# Designing a minibinder against a RelE/ParE family toxin

How can a small helical protein cover a surface that mixes oily and charged groups? Leucines and aromatic rings favor burial, while the polar side chains beside them need new partners if they are to give up water. The site here belongs to a type II toxin-antitoxin system RelE/ParE family toxin from Gammaproteobacteria.

Target sequence: MMRVIYLESYQLSMELVIEHNASRHPENLPGHIDKLSEIQAAFETQVTENPKSCPVNYDLERYFGLQFREYHKDGYRILYRVDDSKAVIVTFIFMSQFQKTSRLLEQFVFRR

Starting binder, 67 residues: MKELLRLADEHPPAAMVLIILIAHGNDEGKSSEEILKTRQENIPKVKEKDRKPFKRLVKEYKKVIRQ

Predicted starting complex, target first:
């Protein structure tokens, strides 16, 4: 069974989603965190059982020459790759459909 | 920086390419200049409709990091 590796970029993007949710509804922060944990657990179950089941993002494949795949659930997306040589799943970005693209870009430009 | 962020919201597909370029490079420990050097010749690999926005995004990103 493949191991899932969560890169720093994934962790920073998850923190950004948490901050976004907290700024809007701070009274329900535990509920938002539980939801994100549920999404991550569902992601792990699906990709460890069937690593290449999620669609390839062809724009990213075209640019990078690598198959970046996207898991979708409940308005969230996880960008990942399968590294067959190391038998690992490498995760890059956790995204919410409600976040502005500029917020995500700003996070990585400043690494905050 | 305001122009970079404005362009990112105006052109999400092109901005996503730039976001992944930066994030992937950061995960590999590359400097911003190393990220840009290794990817500059890859603009033709960007989808045709996104090439102009991507070039503008890269230009604005260069201003931010070289500032």
């Amino acid at each position: 069974m493949m191991r899932v590796i969560y890169l720093e970029s994934y962790q920073l993007s998850m923190e950004l989603v948490i901050e976004h949710n907290a700024s809007r509804h701070p009274e329900n922060l535990p509920g938002h965190i539980d939801k994100l944990s549920e999404i991550q657990a569902a992601f792990e179950t699906q990709v460890t059982e069937n690593p290449k089941s999620c669609p390839v993002n062809y724009d990213l494949e075209r640019y990078f020459g690598l198959q970046f795949r996207e898991y979708h659930k409940d308005g969230y997306r996880i960008l990942y790759r399968v590294d067959d040589s190391k038998a690992v799943i490498v995760t890059f970005i956790f995204m919410s459909q409600f976040q502005k693209t500029s917020r995500l870009l700003e996070q990585f430009v400043f690494r905050r | 920086m305001k122009e970079l962020l404005r362009l990112a919201d105006e052109h999400p597909p092109a901005a996503m390419v730039l976001i992944i370029l930066i994030a992937h490079g950061n995960d590999e420990g590359k400097s911003s200049e190393e990220i840009l050097k290794t990817r500059q010749e890859n603009i033709p690999k960007v989808k045709e409709k996104d090439r102009k926005p991507f070039k503008r995004l890269v230009k604005e990103y260069k201003k931010v990091i070289r500032q």

All structures and binding outcomes described here are computed predictions, not measurements. Mutations are always in the binder, and each round starts from the best design so far.

## Round 1

Problem: What does L4Y+F54Y, in helices 1 and 4, do to the starting design?

Solution: It is predicted to weaken binding greatly and is dropped. Originally, L4 rests against target L105 and F54 against target Y63. The mutant cannot be placed reliably on the target, so its contacts offer no explanation.

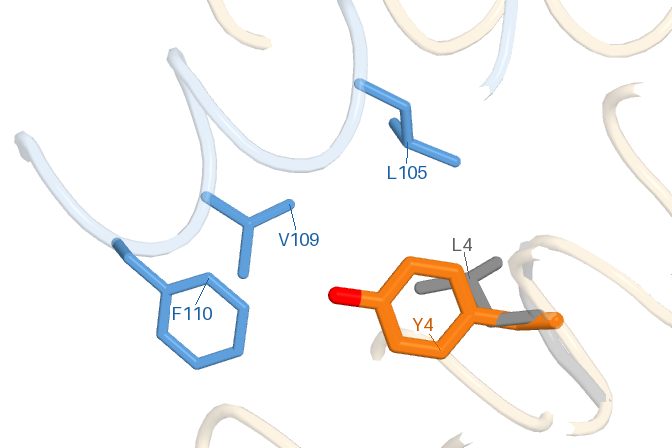
L4Y is shown with target L105, V109 and F110, with the old side chain gray, the new one orange and target residues blue. Throughout, dashed lines are the polar contacts of just the one model drawn; the text follows the consensus of the predictions, so the two can differ.

## Round 2

Problem: How does I20L+N26Q, both in helix 2, fare?

Solution: The modelled interaction gets stronger, and both mutations are kept. Residue 20 stays among target L60, F64, F68 and L79, trading I93 for F92. Q26 preserves the hydrogen bond to the backbone of target F108. Leucine's branching may suit this hydrophobic pocket better, but neither mutation is tested alone.

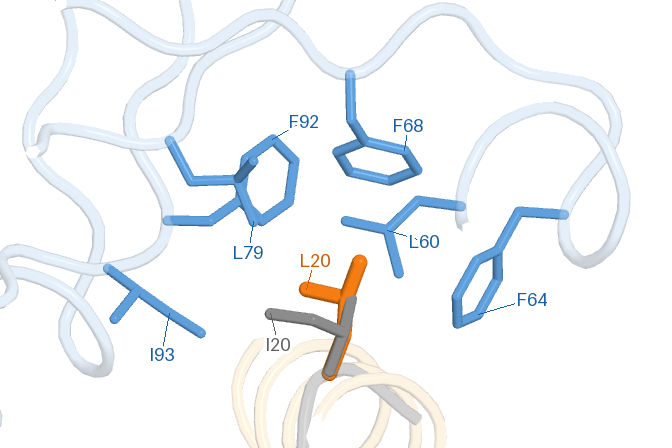
I20L is shown among target L60, F64, F68, L79, F92 and I93.

## Round 3

Problem: What follows from M16V+Q26W in helix 2?

Solution: The pair is predicted to impair binding and is discarded. M16 lies against target M95, which the shorter valine only grazes. W26 reaches target S9, L12, F108, R111 and R112 but gives up the backbone hydrogen bond. The added surface apparently does not repay these losses.

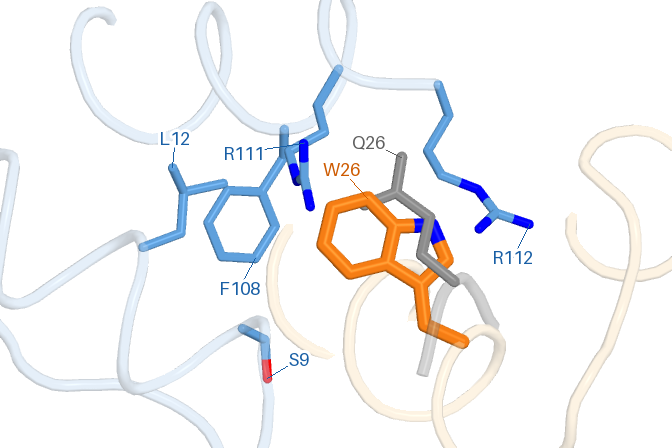
Q26W appears with target S9, L12, F108, R111 and R112.

## Round 4

Problem: What is the effect of D9Y+L21W, in helices 1 and 2?

Solution: It is predicted to be severely damaging and is rejected. D9 hydrogen-bonds to target T101 and S102 at the start of a helix, a natural place for a carboxylate, whereas tyrosine merely brushes that region. W21 keeps leucine's contact with target F64 but loses Y63. Either mutation could be responsible.

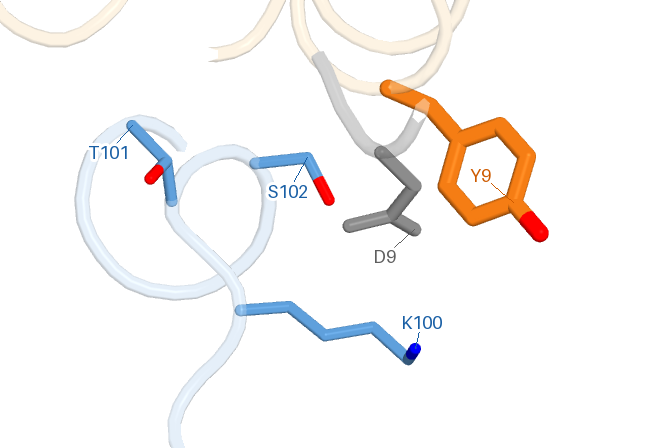
D9Y is drawn beside target K100, T101 and S102.

## Round 5

Problem: How does the design respond to L4H in helix 1?

Solution: The modelled interaction gets much weaker, so leucine stays. Histidine touches target F110 instead of L105. Farther away, binder Q26 and D27 lose hydrogen bonds to target F108 and S9, respectively. A nonpolar, aliphatic side chain here may help seat the whole binder.

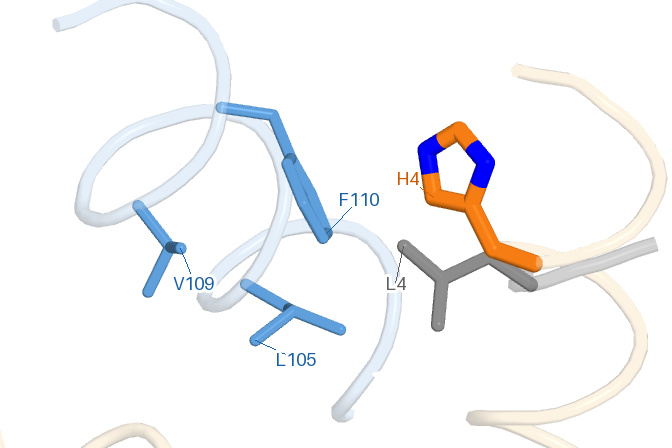
L4H is shown near target L105, V109 and F110.

## Round 6

Problem: What happens with R39Q in helix 3?

Solution: It is predicted to improve binding and is carried forward. R39 by now only skims target Y63, and glutamine has no steady partner. Elsewhere, binder L5, M16 and L20 gain contacts with target L105, L104 and I93, respectively, although some other packing is lost. Binder R51 also no longer lies near target R62, so reduced charge repulsion may contribute.

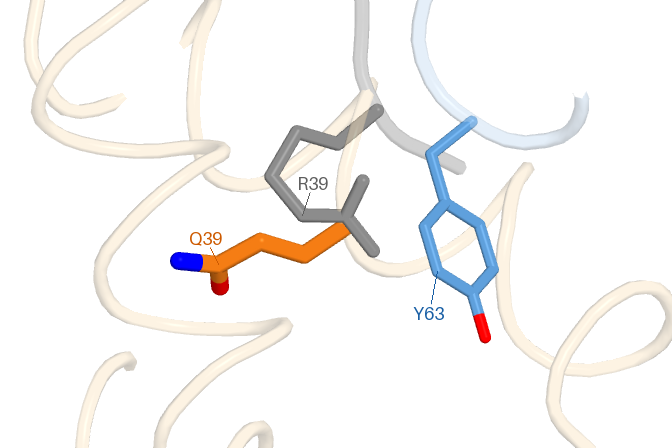
R39Q is drawn with target Y63.

## Round 7

Problem: What does M16E+L18Q, in helix 2, bring?

Solution: The pair is predicted to strengthen binding and joins the best design so far. E16 loses methionine's contact with target L104 but still lies along M95 and forms a salt bridge with target R77. Q18 touches target L105, as leucine does. The new charge pair is a plausible cause, though its share is not isolated.

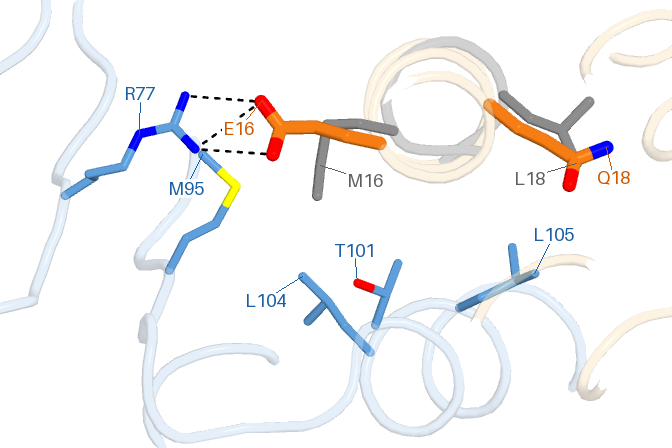
M16E+L18Q is shown with target R77, M95, T101, L104 and L105.

## Round 8

Problem: How does D9W+N42V, in helices 1 and 3, compare?

Solution: Predicted binding weakens, and neither mutation is kept. Tryptophan forfeits the hydrogen bonds from D9 to target S102, while valine maintains asparagine's contact with target Y63. Binder Q26 also lets go of target R111. As in round 4, a bulky ring seems a poor substitute for aspartate.

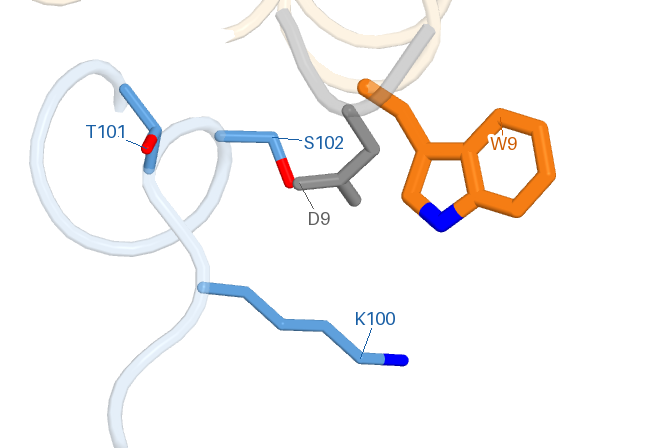
D9W appears beside target K100, T101 and S102.

## Round 9

Problem: What comes of V17L+L21F in helix 2?

Solution: It is predicted to be tolerated without a gain, so the design is unchanged. Residue 17 still meets target Y63, and F21 touches that ring as well as target F64. Binder D9 loses several contacts, including its bond to the backbone of target S102, which may offset the added packing.

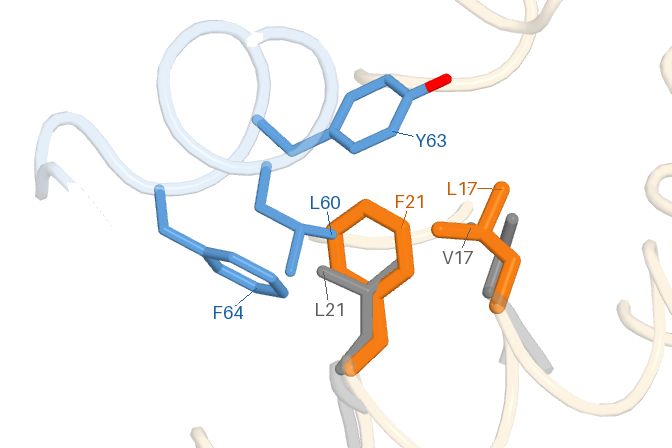
V17L+L21F is drawn with target L60, Y63 and F64.

## Round 10

Problem: What does L5H+N42M, in helices 1 and 3, do?

Solution: The pair is predicted to impair binding sharply and is dropped. The binder shifts on the toxin: residue 5 moves from target S102 and E106 to L66, and residue 42 from target Y63 to V109. This suggests that the original fit is disrupted, without revealing which mutation disrupts it.

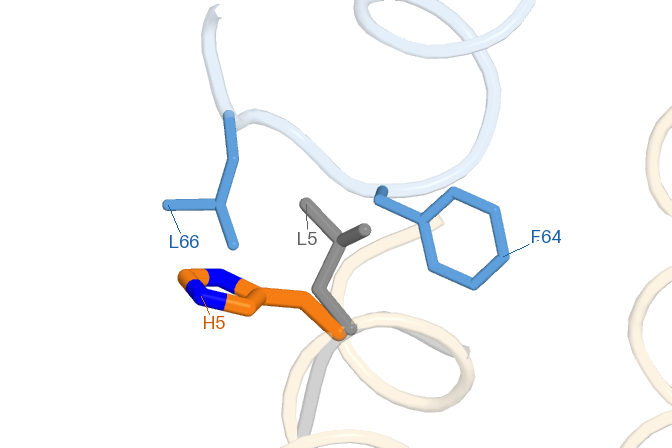
L5H is shown with target F64 and L66, with the old binder laid onto the new pose.

## Round 11

Problem: How does A8L+I19F, in helices 1 and 2, turn out?

Solution: The modelled interaction gets far weaker, and the pair is rejected. L8 adds target L105 to alanine's contact with S102. F19 retains target L104, L105 and F108 and also reaches I93, M95 and T101. However, binder L4 leaves target L105, and D9 loses its bond to the target backbone. The larger side chains may crowd out their neighbors.

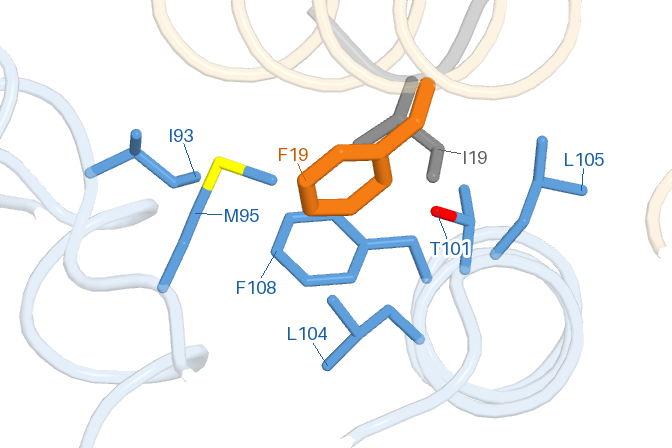
I19F is shown among target I93, M95, T101, L104, L105 and F108.

## Round 12

Problem: What results from Q18Y+K47Y, in helix 2 and the loop after helix 3?

Solution: It is predicted to be damaging and is set aside. Residue 18 still touches target L105. Y47 lies against target D59 and R62, but replaces lysine's salt bridge to D59 with a hydrogen bond. Binder D27 also loses its salt bridge to target R111, so lost charge pairing may explain the decline.

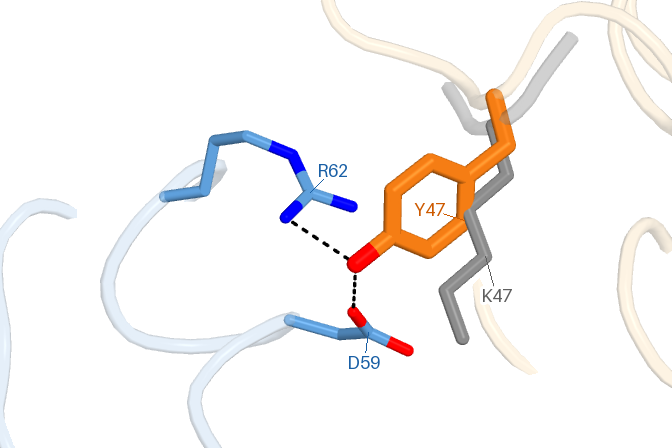
K47Y appears with target D59 and R62.

## Round 13

Problem: Where does H24F+Y61I, in helices 2 and 4, lead?

Solution: The pair is predicted to weaken binding and is not retained. Residue 24 keeps target F92 but exchanges F64 for L66 and F68. I61 scarcely reaches target V109, on which tyrosine rests. Binder L20 also loses target F64, suggesting a poorer fit in the hydrophobic center.

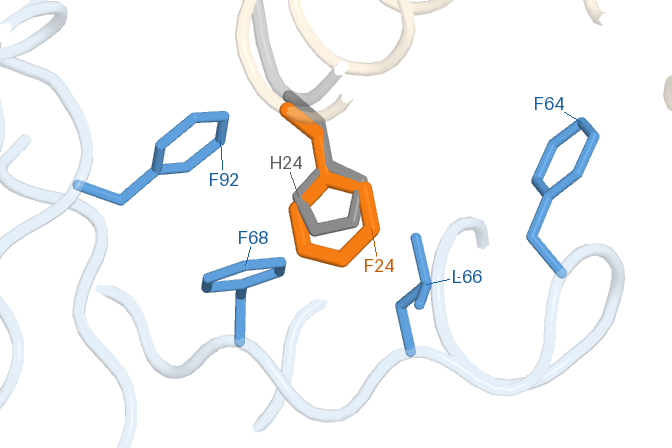
H24F is drawn with target F64, L66, F68 and F92.

## Round 14

Problem: What is the outcome of A15S+I19M in helix 2?

Solution: Modelled binding gets weaker, so both are discarded. Serine, like alanine, hardly meets target T101. M19 adds target I93 and T101 to isoleucine's contacts, while binder D9 loses part of its hold on target K100 and S102. The same D9 losses are tolerated in round 9, so the contacts do not fully explain this result.

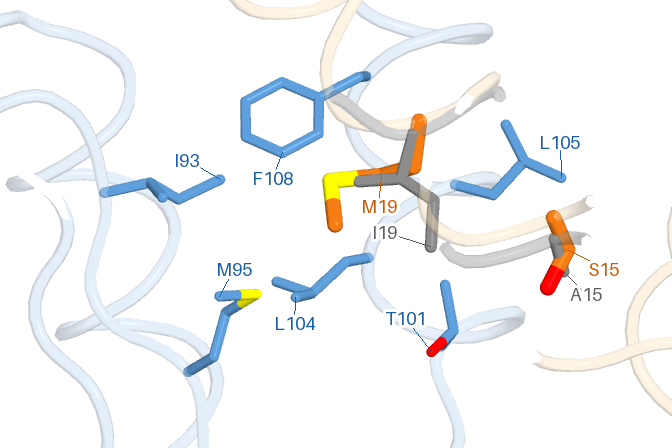
A15S+I19M is shown with target I93, M95, T101, L104, L105 and F108.

## Round 15

Problem: How does K45N, in helix 3, fare?

Solution: Predicted binding is about the same, and lysine stays. Both residues touch target Y63 and hydrogen-bond to target R62 through the binder's backbone, which probably makes the side chain less important.

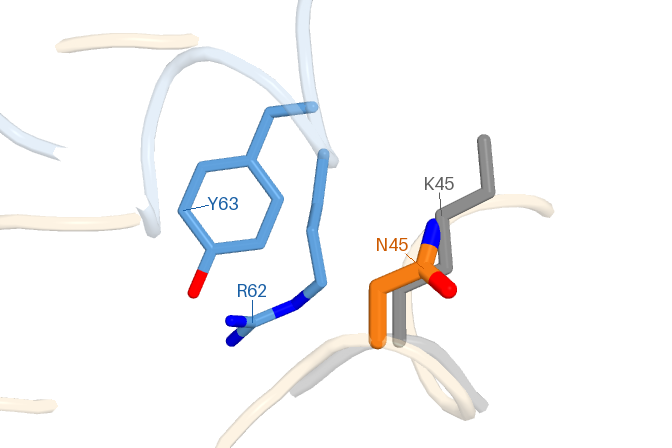
K45N appears beside target R62 and Y63.

## Round 16

Problem: What happens with L20Y+S32T, in helices 2 and 3?

Solution: The pair is predicted to be neutral and is not adopted. Tyrosine meets the same target residues as leucine: L60, F64, L79, F92 and I93. Neither S32 nor T32 has a lasting target contact. The pocket seems to accept a ring, although binder A23 loses its backbone hydrogen bond to target S9.

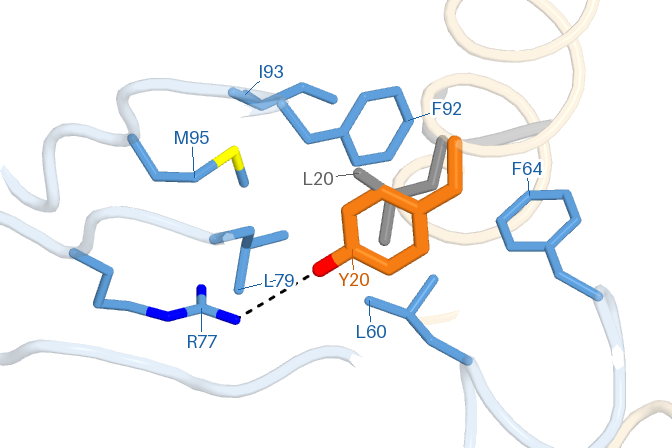
L20Y is shown among target L60, F64, R77, L79, F92, I93 and M95.

## The overall best design

The best design emerges from round 7 and carries M16E+L18Q+I20L+N26Q+R39Q. It is predicted to bind far better than the start, with a confidently modelled interface.

Final sequence: MKELLRLADEHPPAAEVQILLIAHGQDEGKSSEEILKTQQENIPKVKEKDRKPFKRLVKEYKKVIRQ

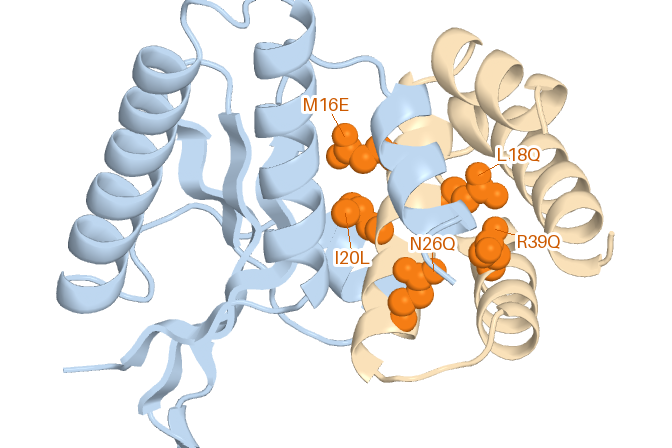
The whole final complex is shown with the target pale blue, the binder pale orange and side chains that differ from the start as orange spheres.

## What does this target want from a binder?

The predictions favor a hydrophobic center on binder helix 2. L20 fills the pocket around target L60, F64 and F92, while I19 meets target L104, L105 and F108. From helix 1, L4 supplies an aliphatic contact with target L105.

Around this center, they favor matched polar partners: binder D9 with target S102, E16 with target R77, K47 with target D59, Q26 with target F108 and R111, and D27 with target S9 and R111. Glutamine is preferred to arginine at binder position 39, while positions 17, 20, 21 and 45 allow some variation.

Because most mutations come in pairs, the clearest single warning is against histidine at binder position 4. More tentatively, the predictions favor avoiding tyrosine there, aromatic rings at 9, phenylalanine or methionine at 19, hydrophobic replacements at 42, and added bulk that costs an existing hydrogen bond or salt bridge.